Student: The target is a plasmid stabilization protein from Gammaproteobacteria. Which part of it forms the site?

Tutor: A surface made of strands, helices and nearby loops. All structures and binding changes here are computational predictions, not observations.

Student: The target sequence is: MVIVWSKPAREDLHSIHQFIARDSKLYANRVTQDILAKVDVLATMPRLGRTVSEIGEENVREIGMYSYRILYELIGETVYIHGVIHKRRDFKHEDLQR

The starting minibinder is: SARILVEKALSNLRARGAKLSKKDIRLIRKAIKSAVKSGMTNFFVRTKIGGKTYAILVNAKKESVEAQEVHPVEELLRPQ

The predicted pose of the binder on its target:
């Protein structure tokens, strides 16, 4: 499968990187690289994550990394990354990039 | 059109030395067409070709496509 990053999800990564980089650019790079690598696994294991309980759709799923939820959707042979949000934030239907 | 974006993506990948299989081409085409059909105007496709990871950065409104081998995260996160 192929990984597609939406603009909002790209912006989420940028914001995470900028926030951490205030304290350590090296650590900001590591966290962001780890998130990208975790997402890349979905190309071969698309159902690795669990369904997003707020949404309740089989193909709208999440994986965890650090304190973040990585929210994705399976459409055909494509994995769409909708966002990377903090664990304490809820995800809503209007946040889907459809 | 998504056809033009796909052609540019494949051309840019080949210019960077990527050796695209038929499967690689099919998956890249499907990803770009699906993203455009879903209304995305700015997105990137992350894919592995020949053991190297590439990012294909697409701006559908400007019909611009860049392909790059994945480098330090800062390079990947820069705006188009």
């Amino acid at each position: 499968m192929v990984i597609v990053w939406s603009k909002p999800a790209r912006e989420d990564l940028h914001s995470i990187h900028q926030f951490i980089a205030r304290d350590s650019k090296l650590y900001a790079n590591r966290v962001t690289q780890d998130i990208l690598a975790k997402v890349d696994v979905l190309a071969t294991m698309p159902r690795l994550g669990r369904t997003v309980s707020e949404i309740g759709e089989e193909n709208v799923r999440e994986i965890g990394m650090y304190s973040y939820r990585i929210l994705y959707e399976l459409i055909g042979e494509t994995v769409y990354i909708h966002g990377v949000i903090h664990k304490r934030r809820d995800f809503k239907h209007e946040d889907l990039q459809r | 059109s998504a056809r033009i974006l796909v052609e540019k993506a494949l051309s840019n990948l080949r210019a960077r030395g990527a050796k695209l299989s038929k499967k690689d081409i099919r998956l890249i085409r499907k990803a770009i067409k699906s993203a455009v059909k879903s209304g995305m105007t700015n997105f990137f496709v992350r894919t592995k070709i020949g053991g190297k990871t590439y990012a294909i950065l697409v701006n559908a409104k400007k019909e611009s496509v860049e392909a790059q081998e994945v480098h330090p995260v800062e390079e990947l996160l820069r705006p188009q």

The first step changes binder Phe44 to Val in a strand and Glu75 to Val in a loop. What happens?

Tutor: The start has no reliable pose, so the old contacts are unknown. Predicted binding is greatly improved, and this becomes the reference, the best design so far. Val44 makes a backbone hydrogen bond with target Trp5 and rests against target Arg10, while Val75 has no stable contact. A smaller residue at 44 may let the strands pair, but neither mutation is isolated.

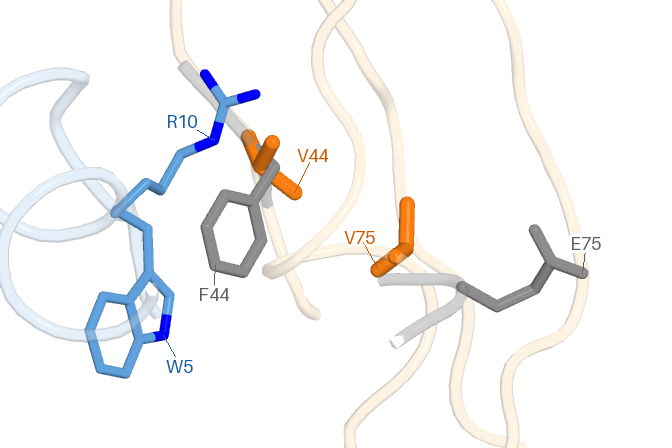
Binder Phe44 to Val and Glu75 to Val with target Trp5 and Arg10; old side chains are gray, new ones orange and target residues blue. Only one of the repeated predictions is pictured each time, with dashes for its possible hydrogen bonds; the discussion ignores those that don't recur across predictions.

Student: What about binder Pro72 to Gly, in a loop grazing target Leu36?

Tutor: Predicted affinity increases sharply, giving a new reference. Glycine also just grazes Leu36, but binder Arg46 now meets that residue. The backbones of binder Ala31 and Val75 gain hydrogen bonds to target Tyr80 and Arg10 respectively, while binder Asn42 loses one to Arg10. Glycine's flexibility may let the loop settle better.

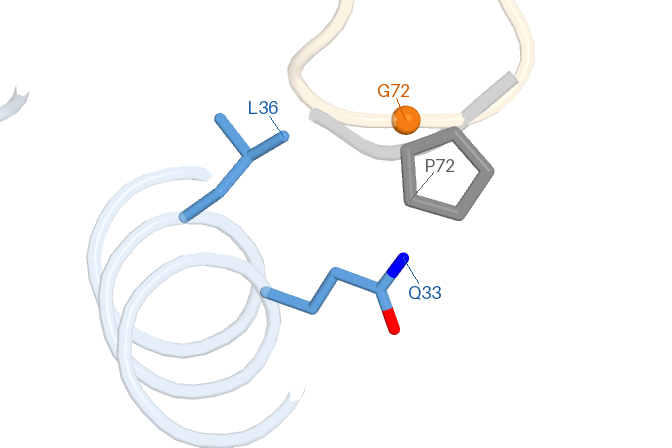
Binder Pro72 to Gly with target Gln33 and Leu36.

Student: And binder Arg46 to Phe with Leu76 to Phe?

Tutor: Strand residue Arg46 pairs backbones with target Ile3, contacts Trp5 and Leu36, and forms a salt bridge with Asp40. Loop residue Leu76 nestles among target Trp5, Arg10, Leu13 and Leu36. The pair is strongly disfavored by the calculation and is dropped. Phe46 keeps only Ile3 and Trp5, although binder Lys48 takes over the salt bridge. Phe76 keeps leucine's partners, but its bulk may disturb neighbors: binder Leu77 loses target Leu13.

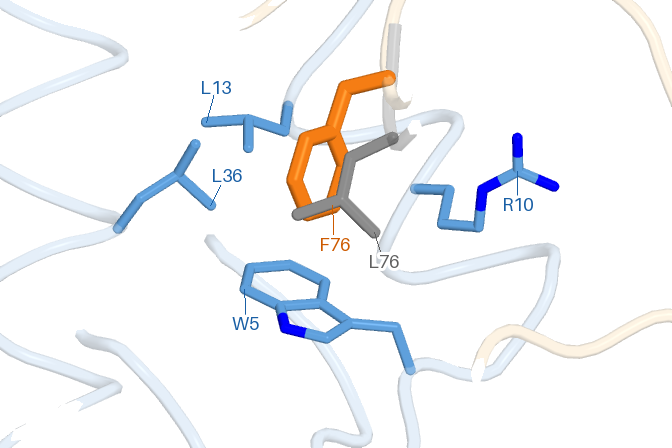
Binder Leu76 to Phe with target Trp5, Arg10, Leu13 and Leu36.

Student: Binder Asn42, in the strand, lies against target Lys7 and bonds to its backbone. What does Asn42 to Asp do?

Tutor: Predicted binding is essentially unchanged, so the reference stays. Asp42 adds a salt bridge with target Arg10, perhaps offset by binder Val75 losing its bond to that arginine.

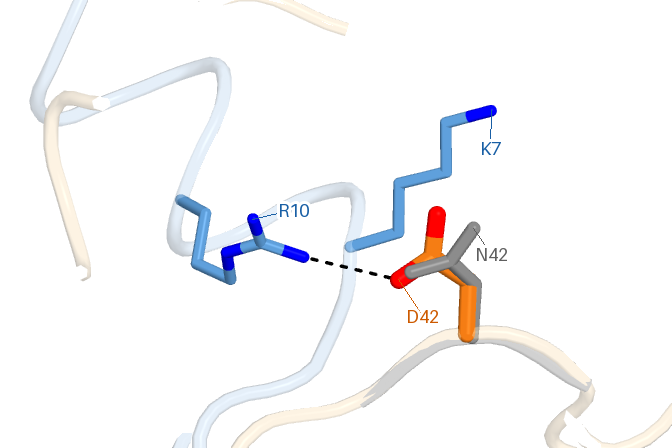
Binder Asn42 to Asp with target Lys7 and Arg10.

Student: Binder Lys30, in the second helix, forms a salt bridge with target Glu77. How about Lys30 to Arg?

Tutor: Computed binding holds about level, and lysine stays. Arginine makes the same bridge, so either positive side chain seems to serve.

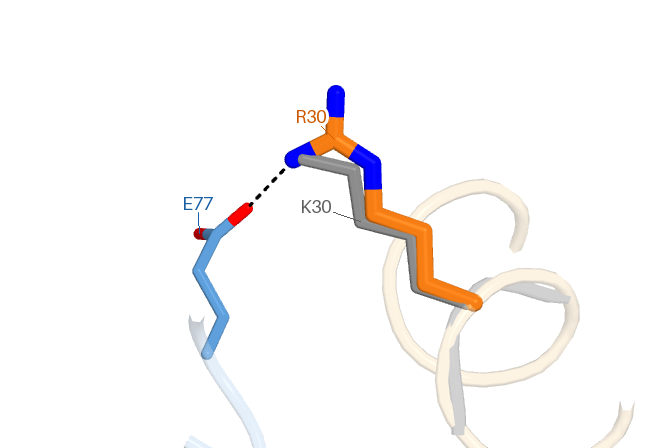
Binder Lys30 to Arg with target Glu77.

Student: What of binder Gln80 to Asp, where the tail lies against target Lys7 and Arg10?

Tutor: Predicted affinity hardly moves, and glutamine is kept. Asp80 forms salt bridges with both, but at a chain end their benefit may only repay the cost of shedding water and mobility.

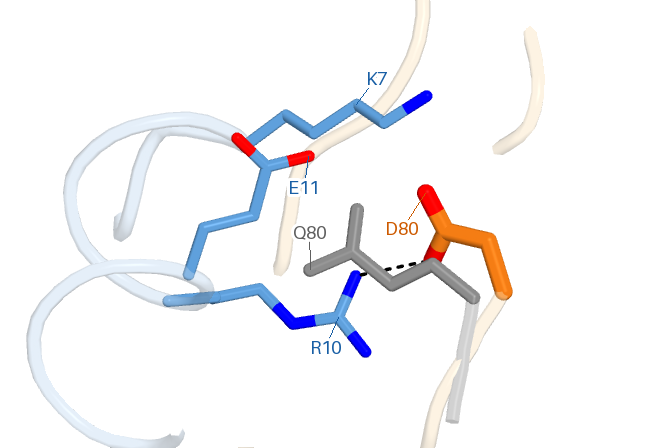
Binder Gln80 to Asp with target Lys7, Arg10 and Glu11.

Student: The next step combines binder Met40 to Phe and Val73 to Ile, both in loops.

Tutor: Met40 touches target Ser6, Tyr80 and Gln97, and Val73 touches target Thr32, Gln33 and Leu36. The variant is predicted to bind worse and is set aside. Phe40 keeps the same partners, while Ile73 trades Gln33 for target Leu13. Hydrogen bonds to target Tyr80 and Arg10 disappear elsewhere, suggesting that one or both larger residues shift the fit.

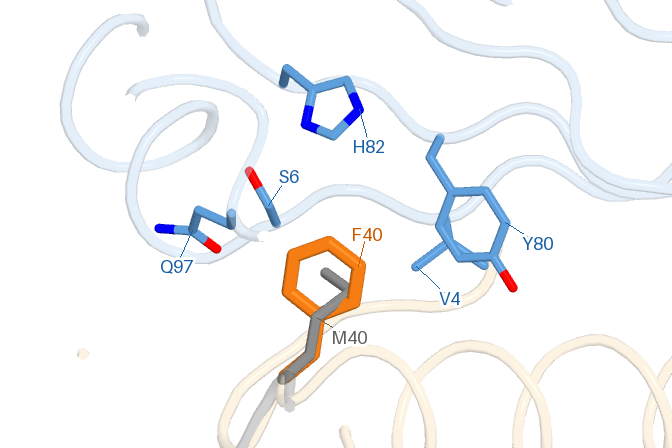
Binder Met40 to Phe with target Val4, Ser6, Tyr80, His82 and Gln97.

Student: And binder Leu27 to Gly with Leu76 to Phe?

Tutor: Leu27, in the second helix, contacts target Val2 and Glu77; Leu76 occupies its patch by target Trp5. Computed binding goes down, so both leucines stay. Gly27 only brushes Val2, while Phe76 keeps the old contacts. Glycine removes packing and may loosen the helix, though phenylalanine could also contribute.

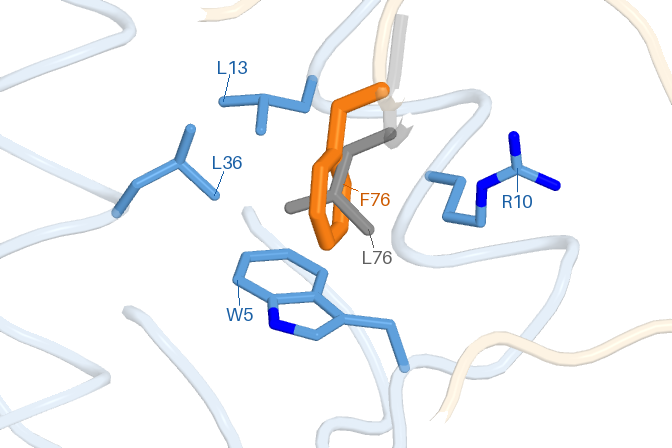
Binder Leu76 to Phe with target Trp5, Arg10, Leu13 and Leu36.

Student: How do binder Val44 to Thr and Gln80 to Tyr fare?

Tutor: Both old residues touch target Arg10; Val44 also pairs with target Trp5, and Gln80 meets target Lys7. Predicted binding is greatly reduced, and the reference stands. Thr44 keeps the backbone bond but loses Arg10, while Tyr80 keeps its partners and adds a hydrogen bond to Arg10. Polar threonine may suit that arginine's hydrocarbon stem poorly, but the two effects cannot be separated.

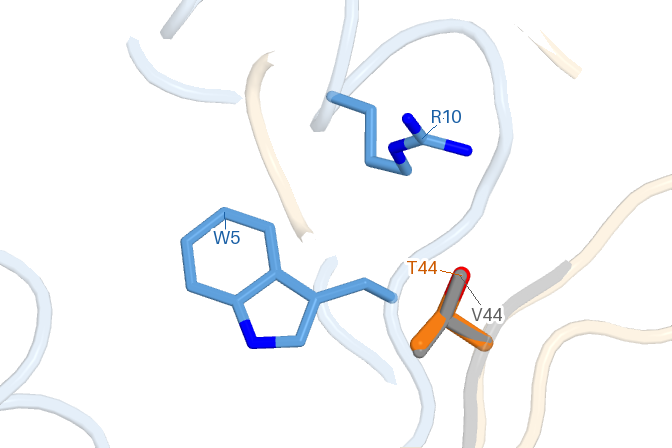
Binder Val44 to Thr with target Trp5 and Arg10.

Student: What about binder Ser34 to Arg with Arg46 to Val?

Tutor: Ser34, in the second helix, hydrogen-bonds to target Tyr80, and Arg46 engages target Ile3, Trp5, Leu36 and Asp40. This pair is favored by the calculation and becomes the reference. Arg34 lies against target Ile75 and Tyr80, while Val46 retains just the backbone bond with Ile3. Arginine's reach, valine's preference for strands, or both may outweigh the lost contacts.

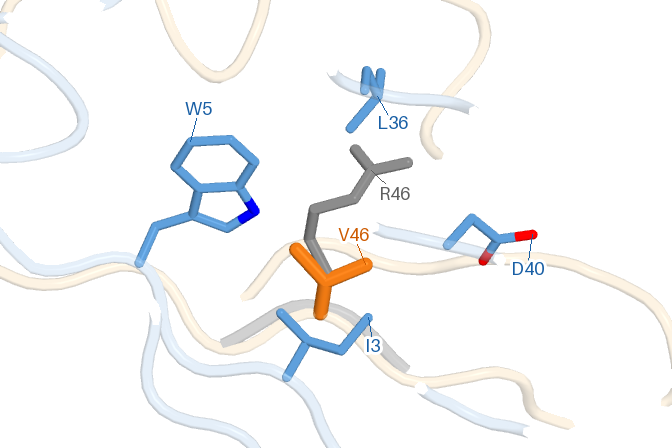
Binder Arg46 to Val with target Ile3, Trp5, Leu36 and Asp40.

Student: Next come binder Val45 to Phe and Leu76 to Phe.

Tutor: Strand residue Val45 skims target Val2, Ile3 and Val4. Leu76 now contacts target Trp5 and Leu13, and its backbone bonds to Arg10. Predicted affinity decreases steeply, so neither is kept. Phe45 presses on Val2, Phe76 touches Trp5 and target Leu36, and binder Asn42 loses its backbone bond with target Lys7. The added bulk may pry at the paired strands.

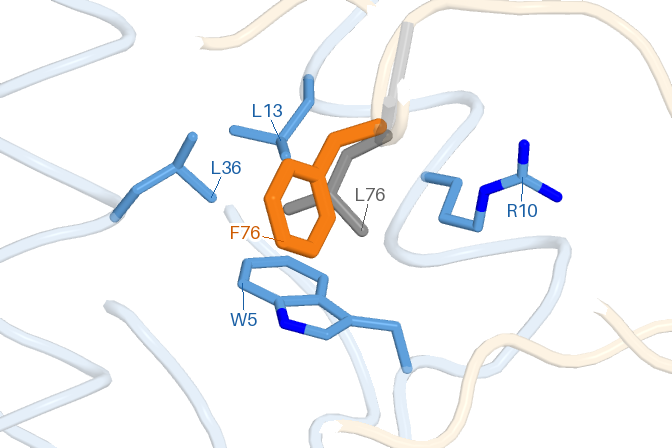
Binder Leu76 to Phe with target Trp5, Arg10, Leu13 and Leu36.

Student: And binder Ala31 to Val with Val75 to Glu?

Tutor: Helical Ala31 lightly touches target Val2, Val4, Thr78 and Tyr80, and Val75 grazes target Arg10. Computed binding goes down a long way, leaving the reference in place. Val31 meets Val2, Glu75 finds no lasting partner, and contacts with target Glu77, Arg98 and Leu13 are lost elsewhere. Crowding at 31 is plausible, but the contacts do not reveal glutamate's part.

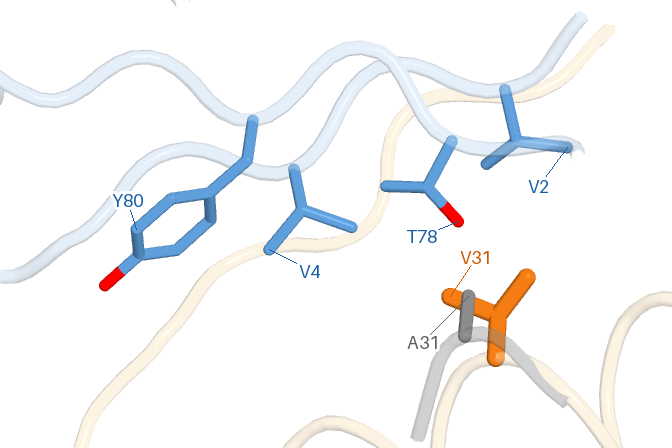
Binder Ala31 to Val with target Val2, Val4, Thr78 and Tyr80.

Student: What follows from binder Asn42 to Leu and Val44 to Glu?

Tutor: These positions pair with target Lys7 and Trp5 respectively, and Val44 leans on target Arg10. Predicted binding is reduced, and both are dropped. The backbone bonds persist and Glu44 forms a salt bridge with Arg10, but binder Gln80 loses its bond to that arginine and binder Leu76 loses target Leu13. Nonpolar packing at 44 may be worth more than charge pairing.

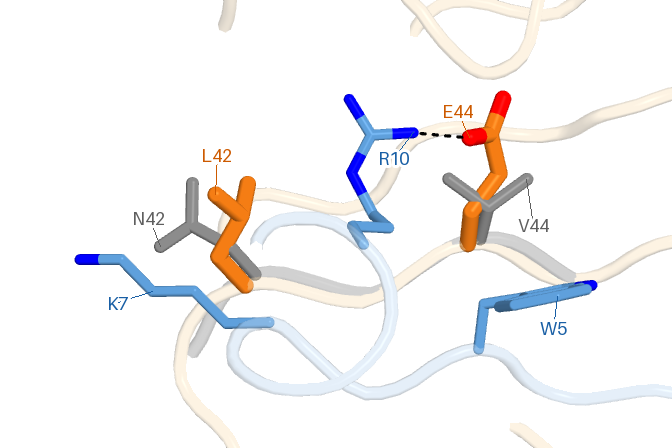
Binder Val44 to Glu and Asn42 to Leu with target Trp5, Lys7 and Arg10.

Student: How about binder Thr47 to Leu with Leu76 to Glu?

Tutor: Strand residue Thr47 sits against target Val2, and Leu76 engages target Trp5, Leu13 and Arg10. The result is predicted to bind worse and is not carried forward. Leu47 still meets Val2, but Glu76 has no stable contact, and binder Leu77 loses target His17. A charge probably suits this largely hydrophobic patch poorly.

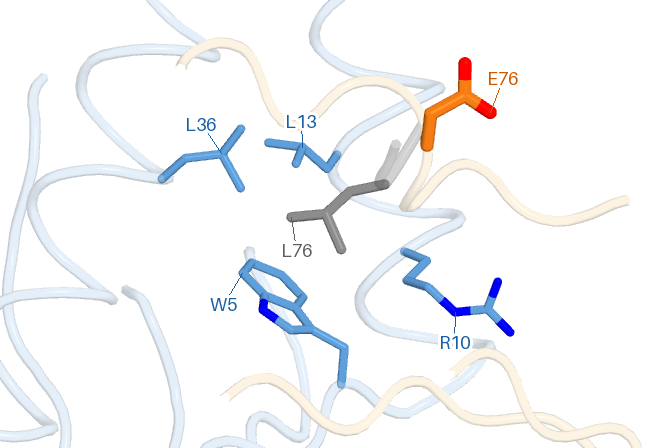
Binder Leu76 to Glu with target Trp5, Arg10, Leu13 and Leu36.

Student: Binder Arg26, in the second helix, forms a salt bridge with target Glu77. What does Arg26 to Tyr do?

Tutor: Predicted binding is about the same, and arginine stays. Tyrosine scarcely reaches Glu77, suggesting that the bridge contributes little.

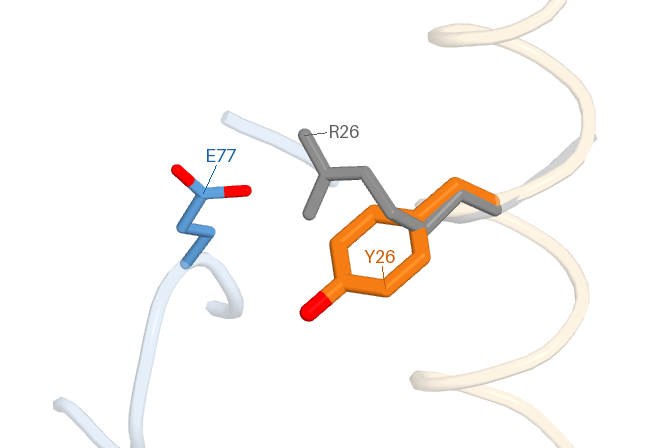
Binder Arg26 to Tyr with target Glu77.

Student: And binder Arg78 to Glu, where the loop backbone bonds to target Arg10?

Tutor: Predicted affinity is effectively unchanged, so the reference holds. Glu78 keeps that bond, which probably depends little on the side chain.

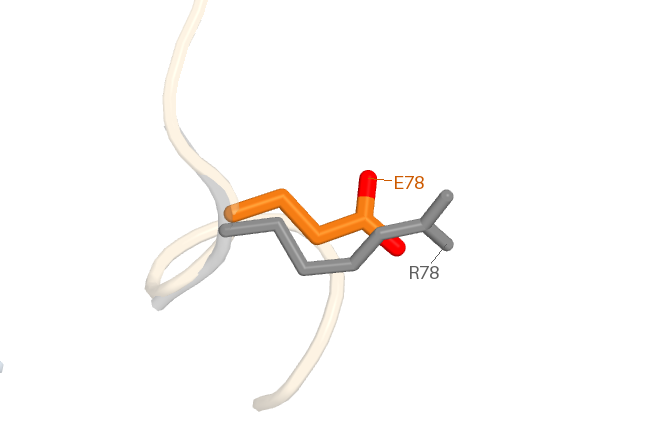
Binder Arg78 to Glu, with no target residue near enough to be drawn.

Student: Which design comes out best overall?

Tutor: The one carrying Phe44 to Val, Glu75 to Val, Pro72 to Gly, Ser34 to Arg and Arg46 to Val. It is predicted to bind far better than the start, with a confidently modelled interface. Its sequence is: SARILVEKALSNLRARGAKLSKKDIRLIRKAIKRAVKSGMTNFVVVTKIGGKTYAILVNAKKESVEAQEVHGVEVLLRPQ

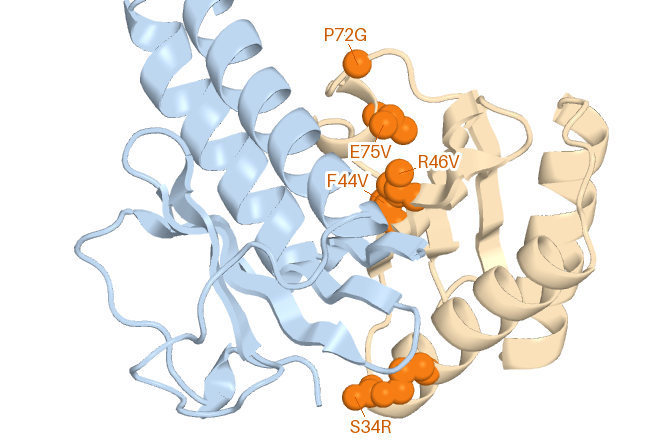
The final complex, with the target pale blue, the binder pale orange and side chains that differ from the start as orange spheres.

Student: So what does this target want from a binder?

Tutor: The predictions favor a strand whose positions 42, 44 and 46 pair with the backbone of target Lys7, Trp5 and Ile3, with compact valines at 44 through 46. Alongside it, the binder helix puts Leu27 against target Val2, keeps a small alanine at 31, and extends Arg34 over target Ile75 and Tyr80. In the binder loop, they favor glycine at 72 and aliphatic residues at 73, 76 and 77, covering target Leu36, Trp5, Leu13 and His17.

They disfavor variants with phenylalanine at binder positions 40, 45, 46 or 76, polar residues at 44, or glutamate at 75 or 76, though all that evidence comes from paired mutations. Extra salt bridges bring no clear predicted gain, so the priorities appear to be strand pairing, snug nonpolar packing and a loop free to settle.